# Designing a nanobody against a cold shock domain-containing protein

The target, a cold shock domain-containing protein from Gammaproteobacteria: MLTAVLLTSTTSAPADDEDEDEETAEYDSDDFEEGTVKWFNTKKGYGFITRDQGDDIFVHFRNIKGQGRRSLNDGQKVTYVVIEGDKGLQADHVSPLG

The starting nanobody, numbered sequentially rather than by an antibody scheme: EVQLVESGGGLVQPGGSLTLSCAASGFTSRIIEYAWYRQAPGKKRELVAGVDFFGDTSYMDSVKGRFTISRDNAKNSVYLQMNSLRAEDTAVYYCAAEEISPDRGITDYWGQGTLVTVSS

Modelled complex:
């Protein structure tokens, strides 16, 4: 079993209420999809979203809108765009839906 | 199935260098992290070095500045360059990989190990 300390971006998150660059998707509204968080591992900082079309797509905390160490809850409804990352498709501009 | 095959171990004199290699095959999802562990006789297995999805690296204190982990995505391989070797580096070195899957979550895989002996 790996001792998962290498990816533990555990913690020391400052307050996430900072009002920064929160707007302005460079994407059209038509580029956004809706989906449901399948699971998200807060310690590791990544997980998967099930797209409404049924596929699963990778999400890393750096691609969740906000500041600091962002996370998602299992079963949470989200909006996002799909981008081509170095290692395949991933979600970006991930935000809670409603 | 995922297989990890280590190579590059051997006998080396103190102050010498070795490069360990680990080739990964058979994965069906994303490998999010590679790591090297080692285990000396009578000791617990310890994490030596790791490299994550973004290429960020981490090292145990006693190997910092002497060992370098790297990954080659085109070859699905991870390497450990070991310089300035010491007798205390003698151990079996294991490659490990962490695969992430939407259905299975996070799964760890281990290689068989390769022996490094540092001796005069």
């Amino acid at each position: 079993m790996l001792t998962a300390v290498l990816l533990t971006s555990t913690t020391s998150a400052p307050a996430d209420d900072e009002d920064e660059d929160e707007e302005t998707a460079e994407y059209d509204s038509d580029d956004f999809e809706e989906g449901t968080v399948k699971w998200f591992n807060t310690k590791k900082g990544y997980g998967f979203i099930t797209r409404d079309q049924g596929d699963d797509i990778f999400v890393h905390f750096r691609n969740i809108k906000g500041q600091g160490r962002r996370s998602l809850n299992d079963g949470q409804k989200v909006t996002y765009v799909v981008i081509e990352g170095d290692k395949g498709l991933q979600a970006d501009h991930v935000s809670p839906l409603g | 199935e995922v297989q990890l095959v280590e190579s590059g171990g051997g006998l080396v004199q103190p102050g010498g260098s070795l490069t360990l290699s680990c080739a990964a095959s058979g994965f069906t999802s994303r490998i999010i992290e590679y790591a090297w562990y080692r285990q000396a006789p009578g000791k617990k297995r310890e994490l030596v070095a790791g490299v994550d999805f973004f290429g960020d690296t981490s090292y145990m204190d006693s190997v910092k500045g002497r060992f370098t982990i790297s990954r080659d995505n085109a070859k699905n391989s991870v390497y450990l360059q070991m310089n300035s070797l010491r007798a205390e580096d003698t151990a079996v070195y294991y490659c490990a990989a962490e695969e992430i899957s939407p259905d299975r979550g996070i799964t760890d895989y281990w290689g068989q190990g390769t022996l490094v002996t540092v001796s005069s």

Every structure and effect described here was predicted by a model, not measured.

## 1. I31->R

Binder I31, in CDR1, had no consistent contact with the target. With arginine there, predicted binding was stronger, and this variant became the baseline.

R31 lay against target F58 and K87, and the pose shifted, with binder R30 giving up F58 and its hydrogen bond to the target L89 backbone. Arginine's reach and flat, charged tip probably suited the aromatic face of F58.

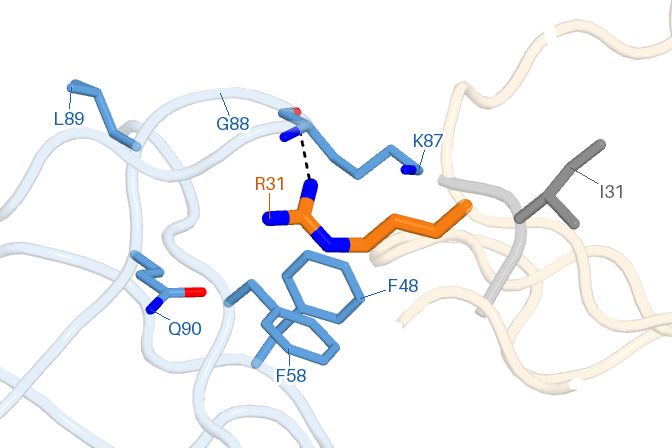
I31->R near target F58 and K87, with the old side chain gray, the new one orange and target residues blue. In every panel, a dashed line is a polar contact in that particular model; the text counts only contacts that most of the models share.

## 2. E33->Y

E33, also in CDR1, only grazed target Y46. Predicted affinity fell with tyrosine, so the baseline was kept.

Y33 reached target V5, and binder E98 gained a hydrogen bond to target Y46. These contacts apparently did not make up for the added bulk or the lost negative charge.

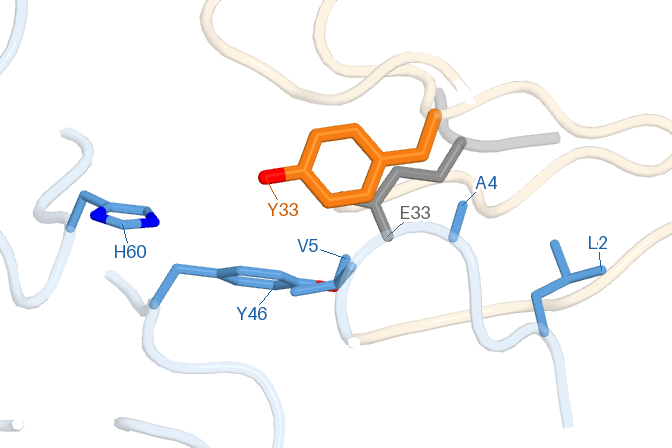
E33->Y with target V5, Y46 and H60.

## 3. E33->D

The same glutamate, at the edge of target Y46, was shortened by one carbon. The mutation was predicted to be tolerated, but was not adopted.

In a shifted pose, D33 lightly touched target K44 and Y46. Set beside the tyrosine result, this suggested that an acid mattered more here than its exact length.

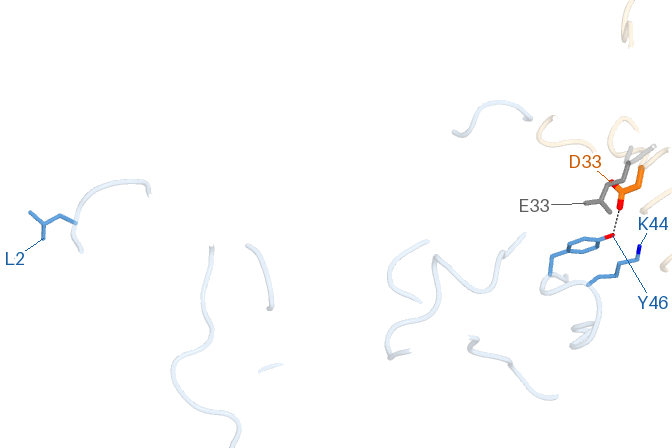
E33->D beside target L2, K44 and Y46.

## 4. I106->M

In CDR3, I106 rested against target W39, N41, K44 and Y46. The methionine variant was less likely to bind, by the model, and was set aside.

The pose moved, and M106 held N41 and K44 but lost both aromatic partners. Branched isoleucine probably filled the space beside those rings better than a flexible, linear chain.

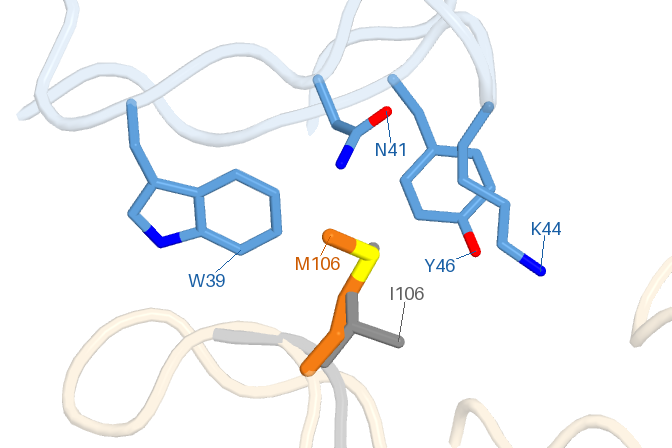
I106->M among target W39, N41, K44 and Y46.

## 5. R31->Q

Glutamine replaced the CDR1 arginine that lay against target F58 and K87. Predicted binding was weaker, and R31 stayed.

Q31 still touched F58 and, in an altered pose, hydrogen-bonded to the K87 backbone. That bond seemed a poor trade for arginine's longer side chain and its possible cation–π attraction to the ring.

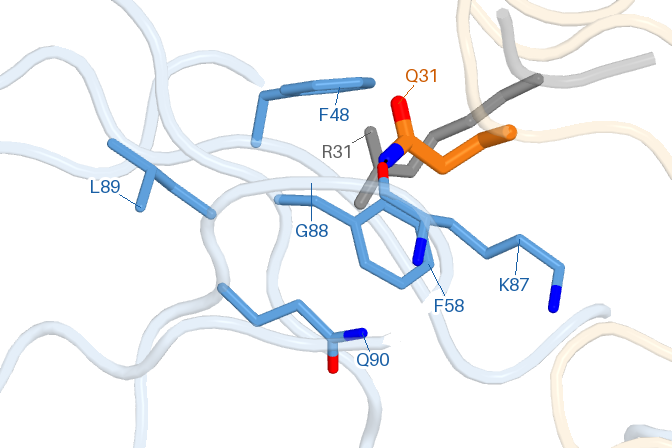
R31->Q with target F58, K87 and their neighbours.

## 6. D56->L

Binder D56, in CDR2, formed a salt bridge with target R62. Leucine left predicted affinity about level, and the baseline stood.

The pose shifted, and L56 found no lasting partner. The bridge therefore seemed to contribute little, as is common for ion pairs exposed to water.

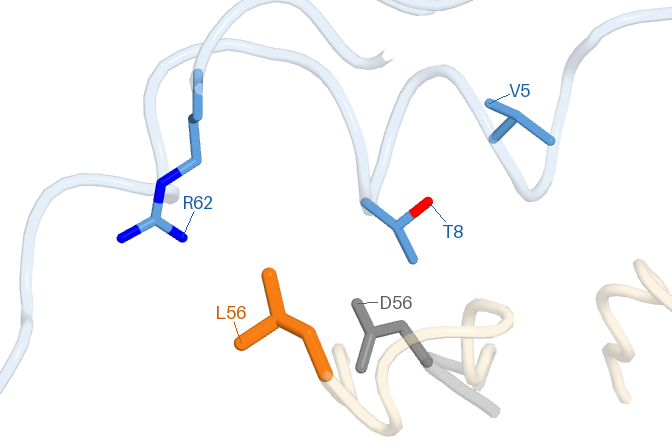
Binder D56->L with target V5, T8 and R62.

## 7. P102->R

P102, in CDR3, sat against target F48 and D56, while its backbone hydrogen-bonded to target W39. Arginine brought a large predicted loss and was discarded.

The model could not place this binder reliably, so there were no new contacts to interpret. Proline restricts the backbone and may have held the loop in shape for W39; arginine may also have been too large for the site.

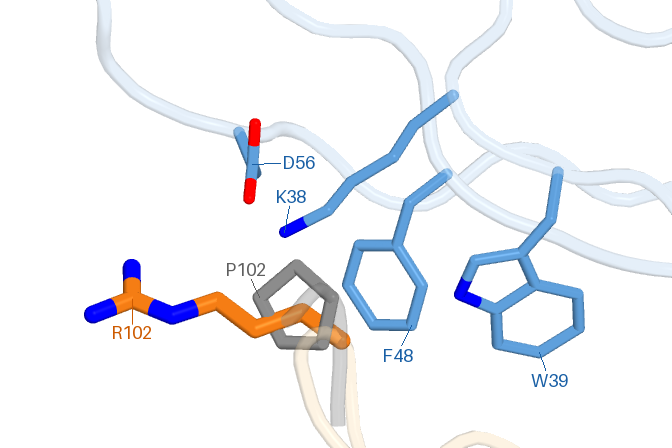
P102->R with target K38, W39, F48 and D56.

## 8. F53->V

The CDR2 residue F53 leaned on target Y46 and F58. Valine was predicted to be advantageous and entered the baseline.

V53 itself only brushed target Y46 and K87, but other binder residues gained contacts. E33 hydrogen-bonded to target Y46, F54 met target F58, and E98 met target T3. Removing a bulky ring may have let its neighbours settle more favorably.

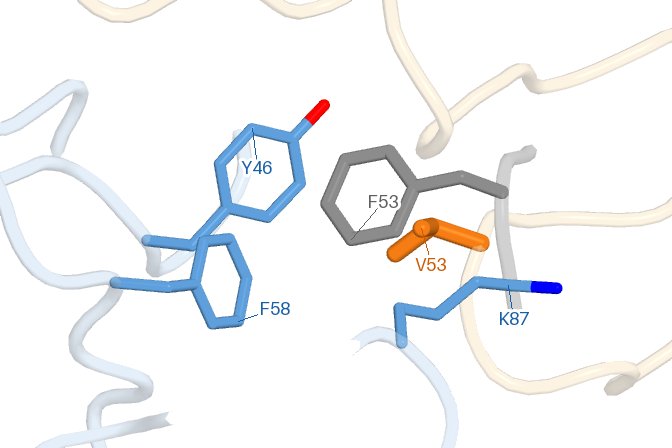
F53->V near target Y46, F58 and K87.

## 9. E33->W

In the new baseline, binder E33 made a salt bridge with target K44 and both touched and hydrogen-bonded to target Y46. Predicted affinity fell sharply with tryptophan, which was not kept.

W33 merely skimmed Y46, the pose changed, and binder Y37 and F54 lost their contacts with target L2 and F58, respectively. The large ring probably disturbed the fit while replacing neither polar interaction.

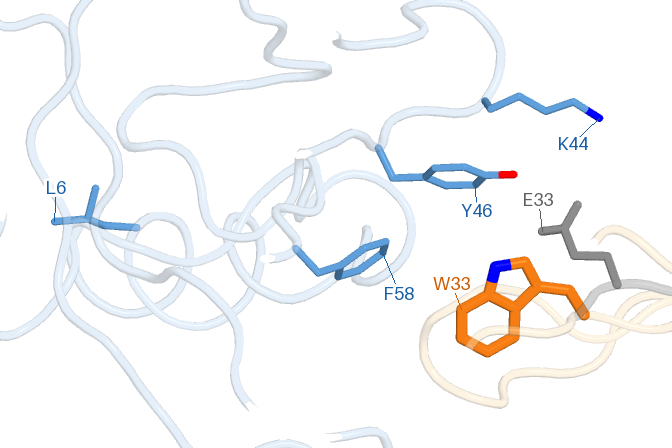
E33->W with target K44, Y46 and F58.

## 10. D56->S

Binder D56 had no stable target partner in this baseline. Serine made no appreciable difference to predicted binding, so aspartate remained.

S56 was equally unengaged, and binder Y37 lost a hydrogen bond to the target L2 backbone. As with leucine, the result suggested that little depended on this side chain.

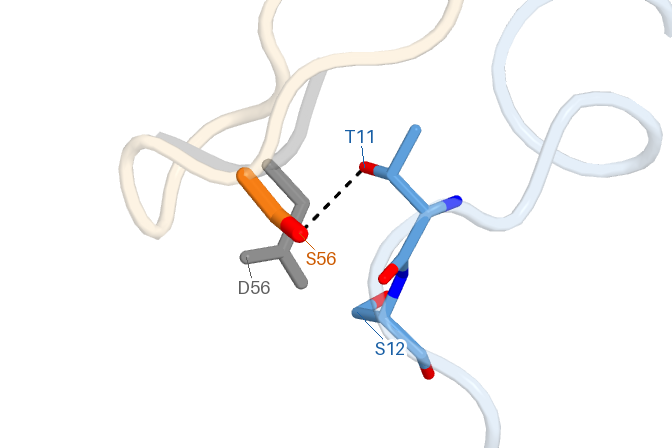
Binder D56->S with target T11 and S12.

## 11. I100->M

I100, in CDR3, nestled among target W39, Y46 and F48. Methionine made the binder much less likely to bind, by the model, and isoleucine was retained.

Of the three rings, M100 kept only Y46, and the salt bridge from binder E33 to target K44 also disappeared. Hydrophobicity alone was apparently not enough for this aromatic patch, which seemed to need isoleucine's shape.

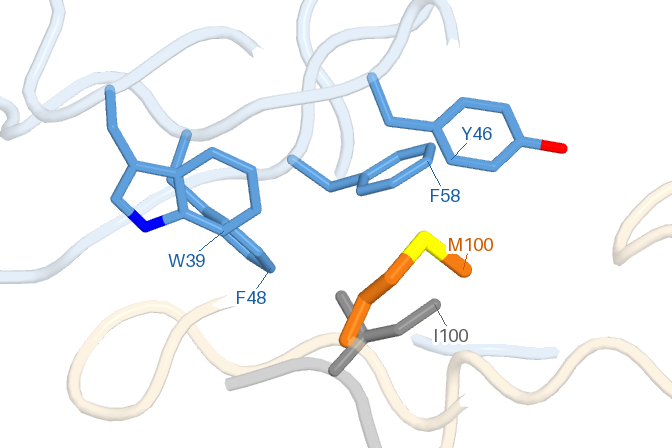
I100->M among target W39, Y46, F48 and F58.

## 12. I106->V

Binder I106, now contacting target N41, K44 and Y46, was trimmed by one carbon. The mutation was predicted to be severely damaging and was dropped.

V106 touched target W39 and Y46 but no longer N41 or K44, and binder E33 lost its hydrogen bond to Y46. Together with the methionine variant, this implied that the site needed both branching and sufficient length.

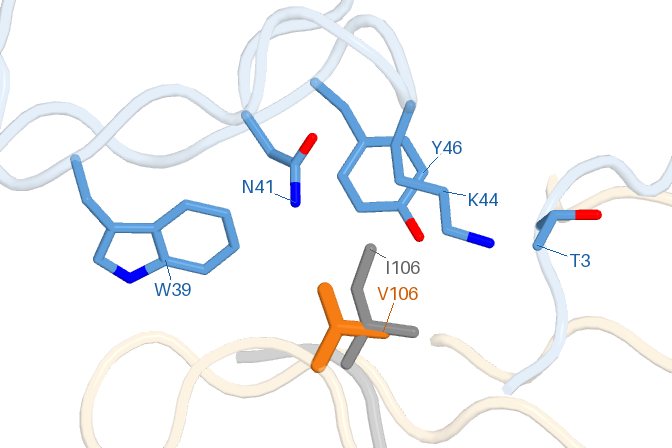
I106->V beside target W39, N41, K44 and Y46.

## 13. E33->R

This mutation reversed the charge of the binder glutamate that engaged target K44 and Y46. Predicted binding was far weaker, leaving the baseline unchanged.

R33 still lay against Y46, but without the hydrogen bond or the salt bridge. Losing those interactions, and bringing a positive charge near K44, probably accounted for the cost.

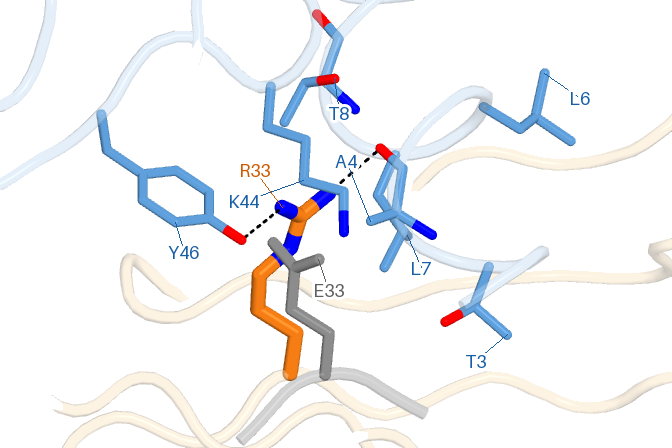
E33->R with target L6, K44 and Y46.

## 14. F54->M

F54, in CDR2, contacted target F58 and H60. Predicted affinity rose with methionine, and the mutation was carried forward.

M54 touched only H60, while binder V53 picked up F58. A flexible chain may have left more room for the neighbouring valine. Binder Y37 and E98 lost hydrogen bonds to target L2 and T3, suggesting that these bonds to the N-terminus were dispensable.

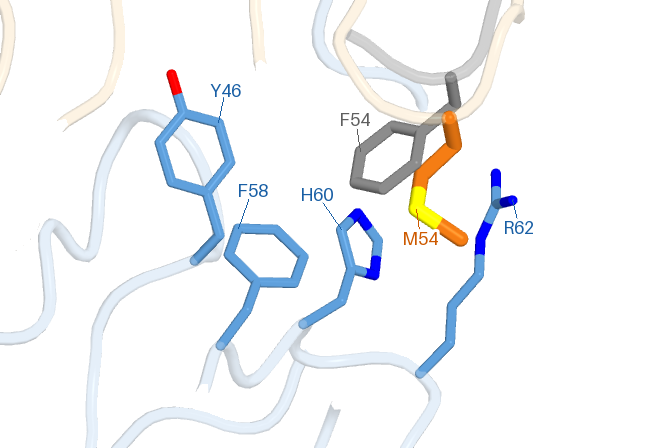
F54->M near target F58, H60 and R62.

## 15. S101->T

S101, in CDR3, made only glancing contact with target W39 and F48. Threonine was neutral in the prediction and was not taken up.

T101 touched the same rings just as lightly, so its extra methyl group apparently found nothing to fill.

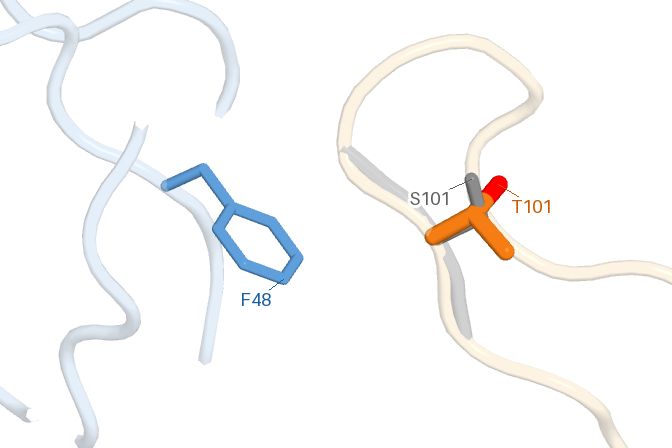
S101->T beside target F48.

## 16. S58->E

Binder S58, in CDR2, had no persistent contact in this baseline. With glutamate, predicted affinity hardly moved, and serine stayed.

E58 reached target L6. A charged side chain against a leucine near the chain's end presumably offered little.

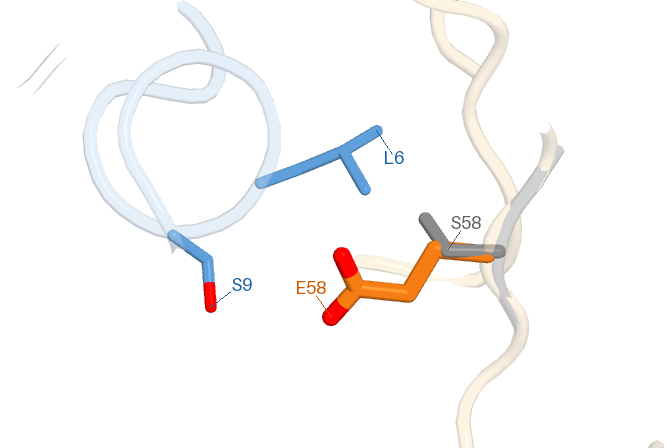
S58->E near target L6 and S9, with the old binder overlaid on the new pose.

## 17. G50->N

G50, in CDR2, was only just in contact with target L6. Asparagine was predicted to be tolerated, though it did not enter the baseline.

N50 made no regular contact, and binder E33 lost its hydrogen bond to target Y46. The contacts did not explain why that loss carried no evident cost.

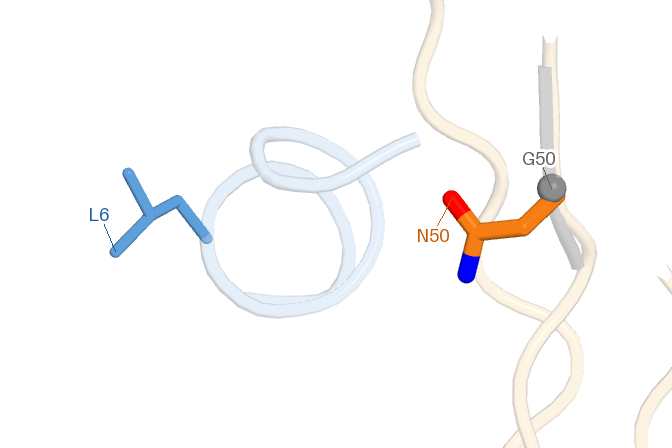
G50->N with target L6.

## 18. R31->Y

Tyrosine took the place of binder R31, which still rested on target F58 and K87. The result was a predicted loss, so arginine was kept.

Y31 retained both partners, added target F48 and hydrogen-bonded to the target L89 backbone, so the contacts alone did not account for the outcome. Since glutamine had also fallen short, arginine's positive charge was plausibly what mattered.

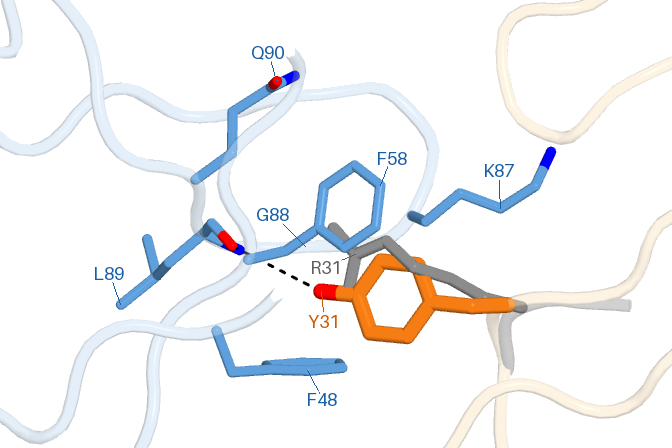
R31->Y among target F48, F58, K87 and L89.

## 19. E98->S

E98, in CDR3, formed a salt bridge with target K44. The serine variant was about as likely to bind, by the model, and the baseline was left as it was.

S98 only grazed target L2, while binder I106 gained contact with target W39. Binder E33 also paired with K44, which may have made a second acid redundant.

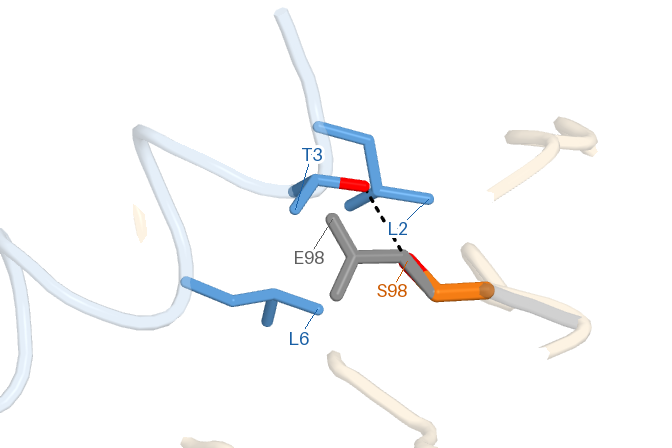
E98->S near target L2, T3 and L6, with the old binder overlaid on the new pose.

## What the predictions favored

The best design carried I31->R + F53->V + F54->M, and its predicted binding was far stronger than that of the starting nanobody, with a confidently modelled interface.

Its sequence: EVQLVESGGGLVQPGGSLTLSCAASGFTSRRIEYAWYRQAPGKKRELVAGVDVMGDTSYMDSVKGRFTISRDNAKNSVYLQMNSLRAEDTAVYYCAAEEISPDRGITDYWGQGTLVTVSS

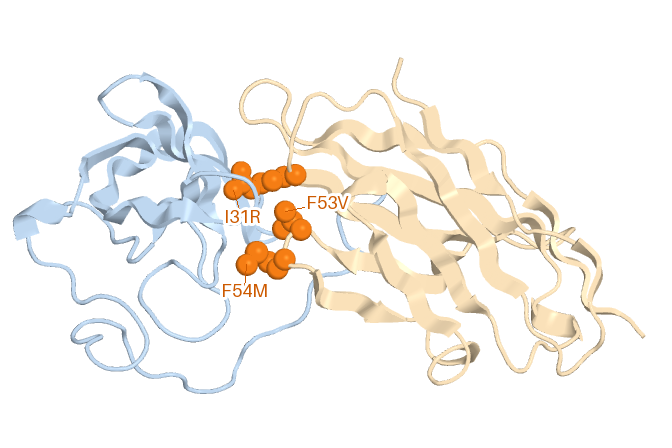
The whole final complex, with the target pale blue, the binder pale orange and side chains that differ from the start as orange spheres.

The predictions favored a binder fitted closely to the target's aromatic surface of W39, Y46, F48 and F58. In CDR3, that meant isoleucine at 100 and 106 and proline at 102, whose backbone bonded to target W39. Even conservative replacements of the isoleucines were predicted to be damaging.

In CDR1, the model preferred arginine at 31, against target F58 and K87, and an acid at 33, beside target K44 and Y46. In CDR2, it preferred valine at 53 and methionine at 54 to phenylalanines. Binder positions 50, 56, 58, 98 and 101 accepted the mutations tried without a predicted gain, and the salt bridge from binder D103 to target K38 went untested.

By these predictions, the changes to avoid in the binder were aromatic or positive residues at 33, glutamine or tyrosine at 31, arginine at 102, and any of the tested departures from isoleucine's shape at 100 and 106.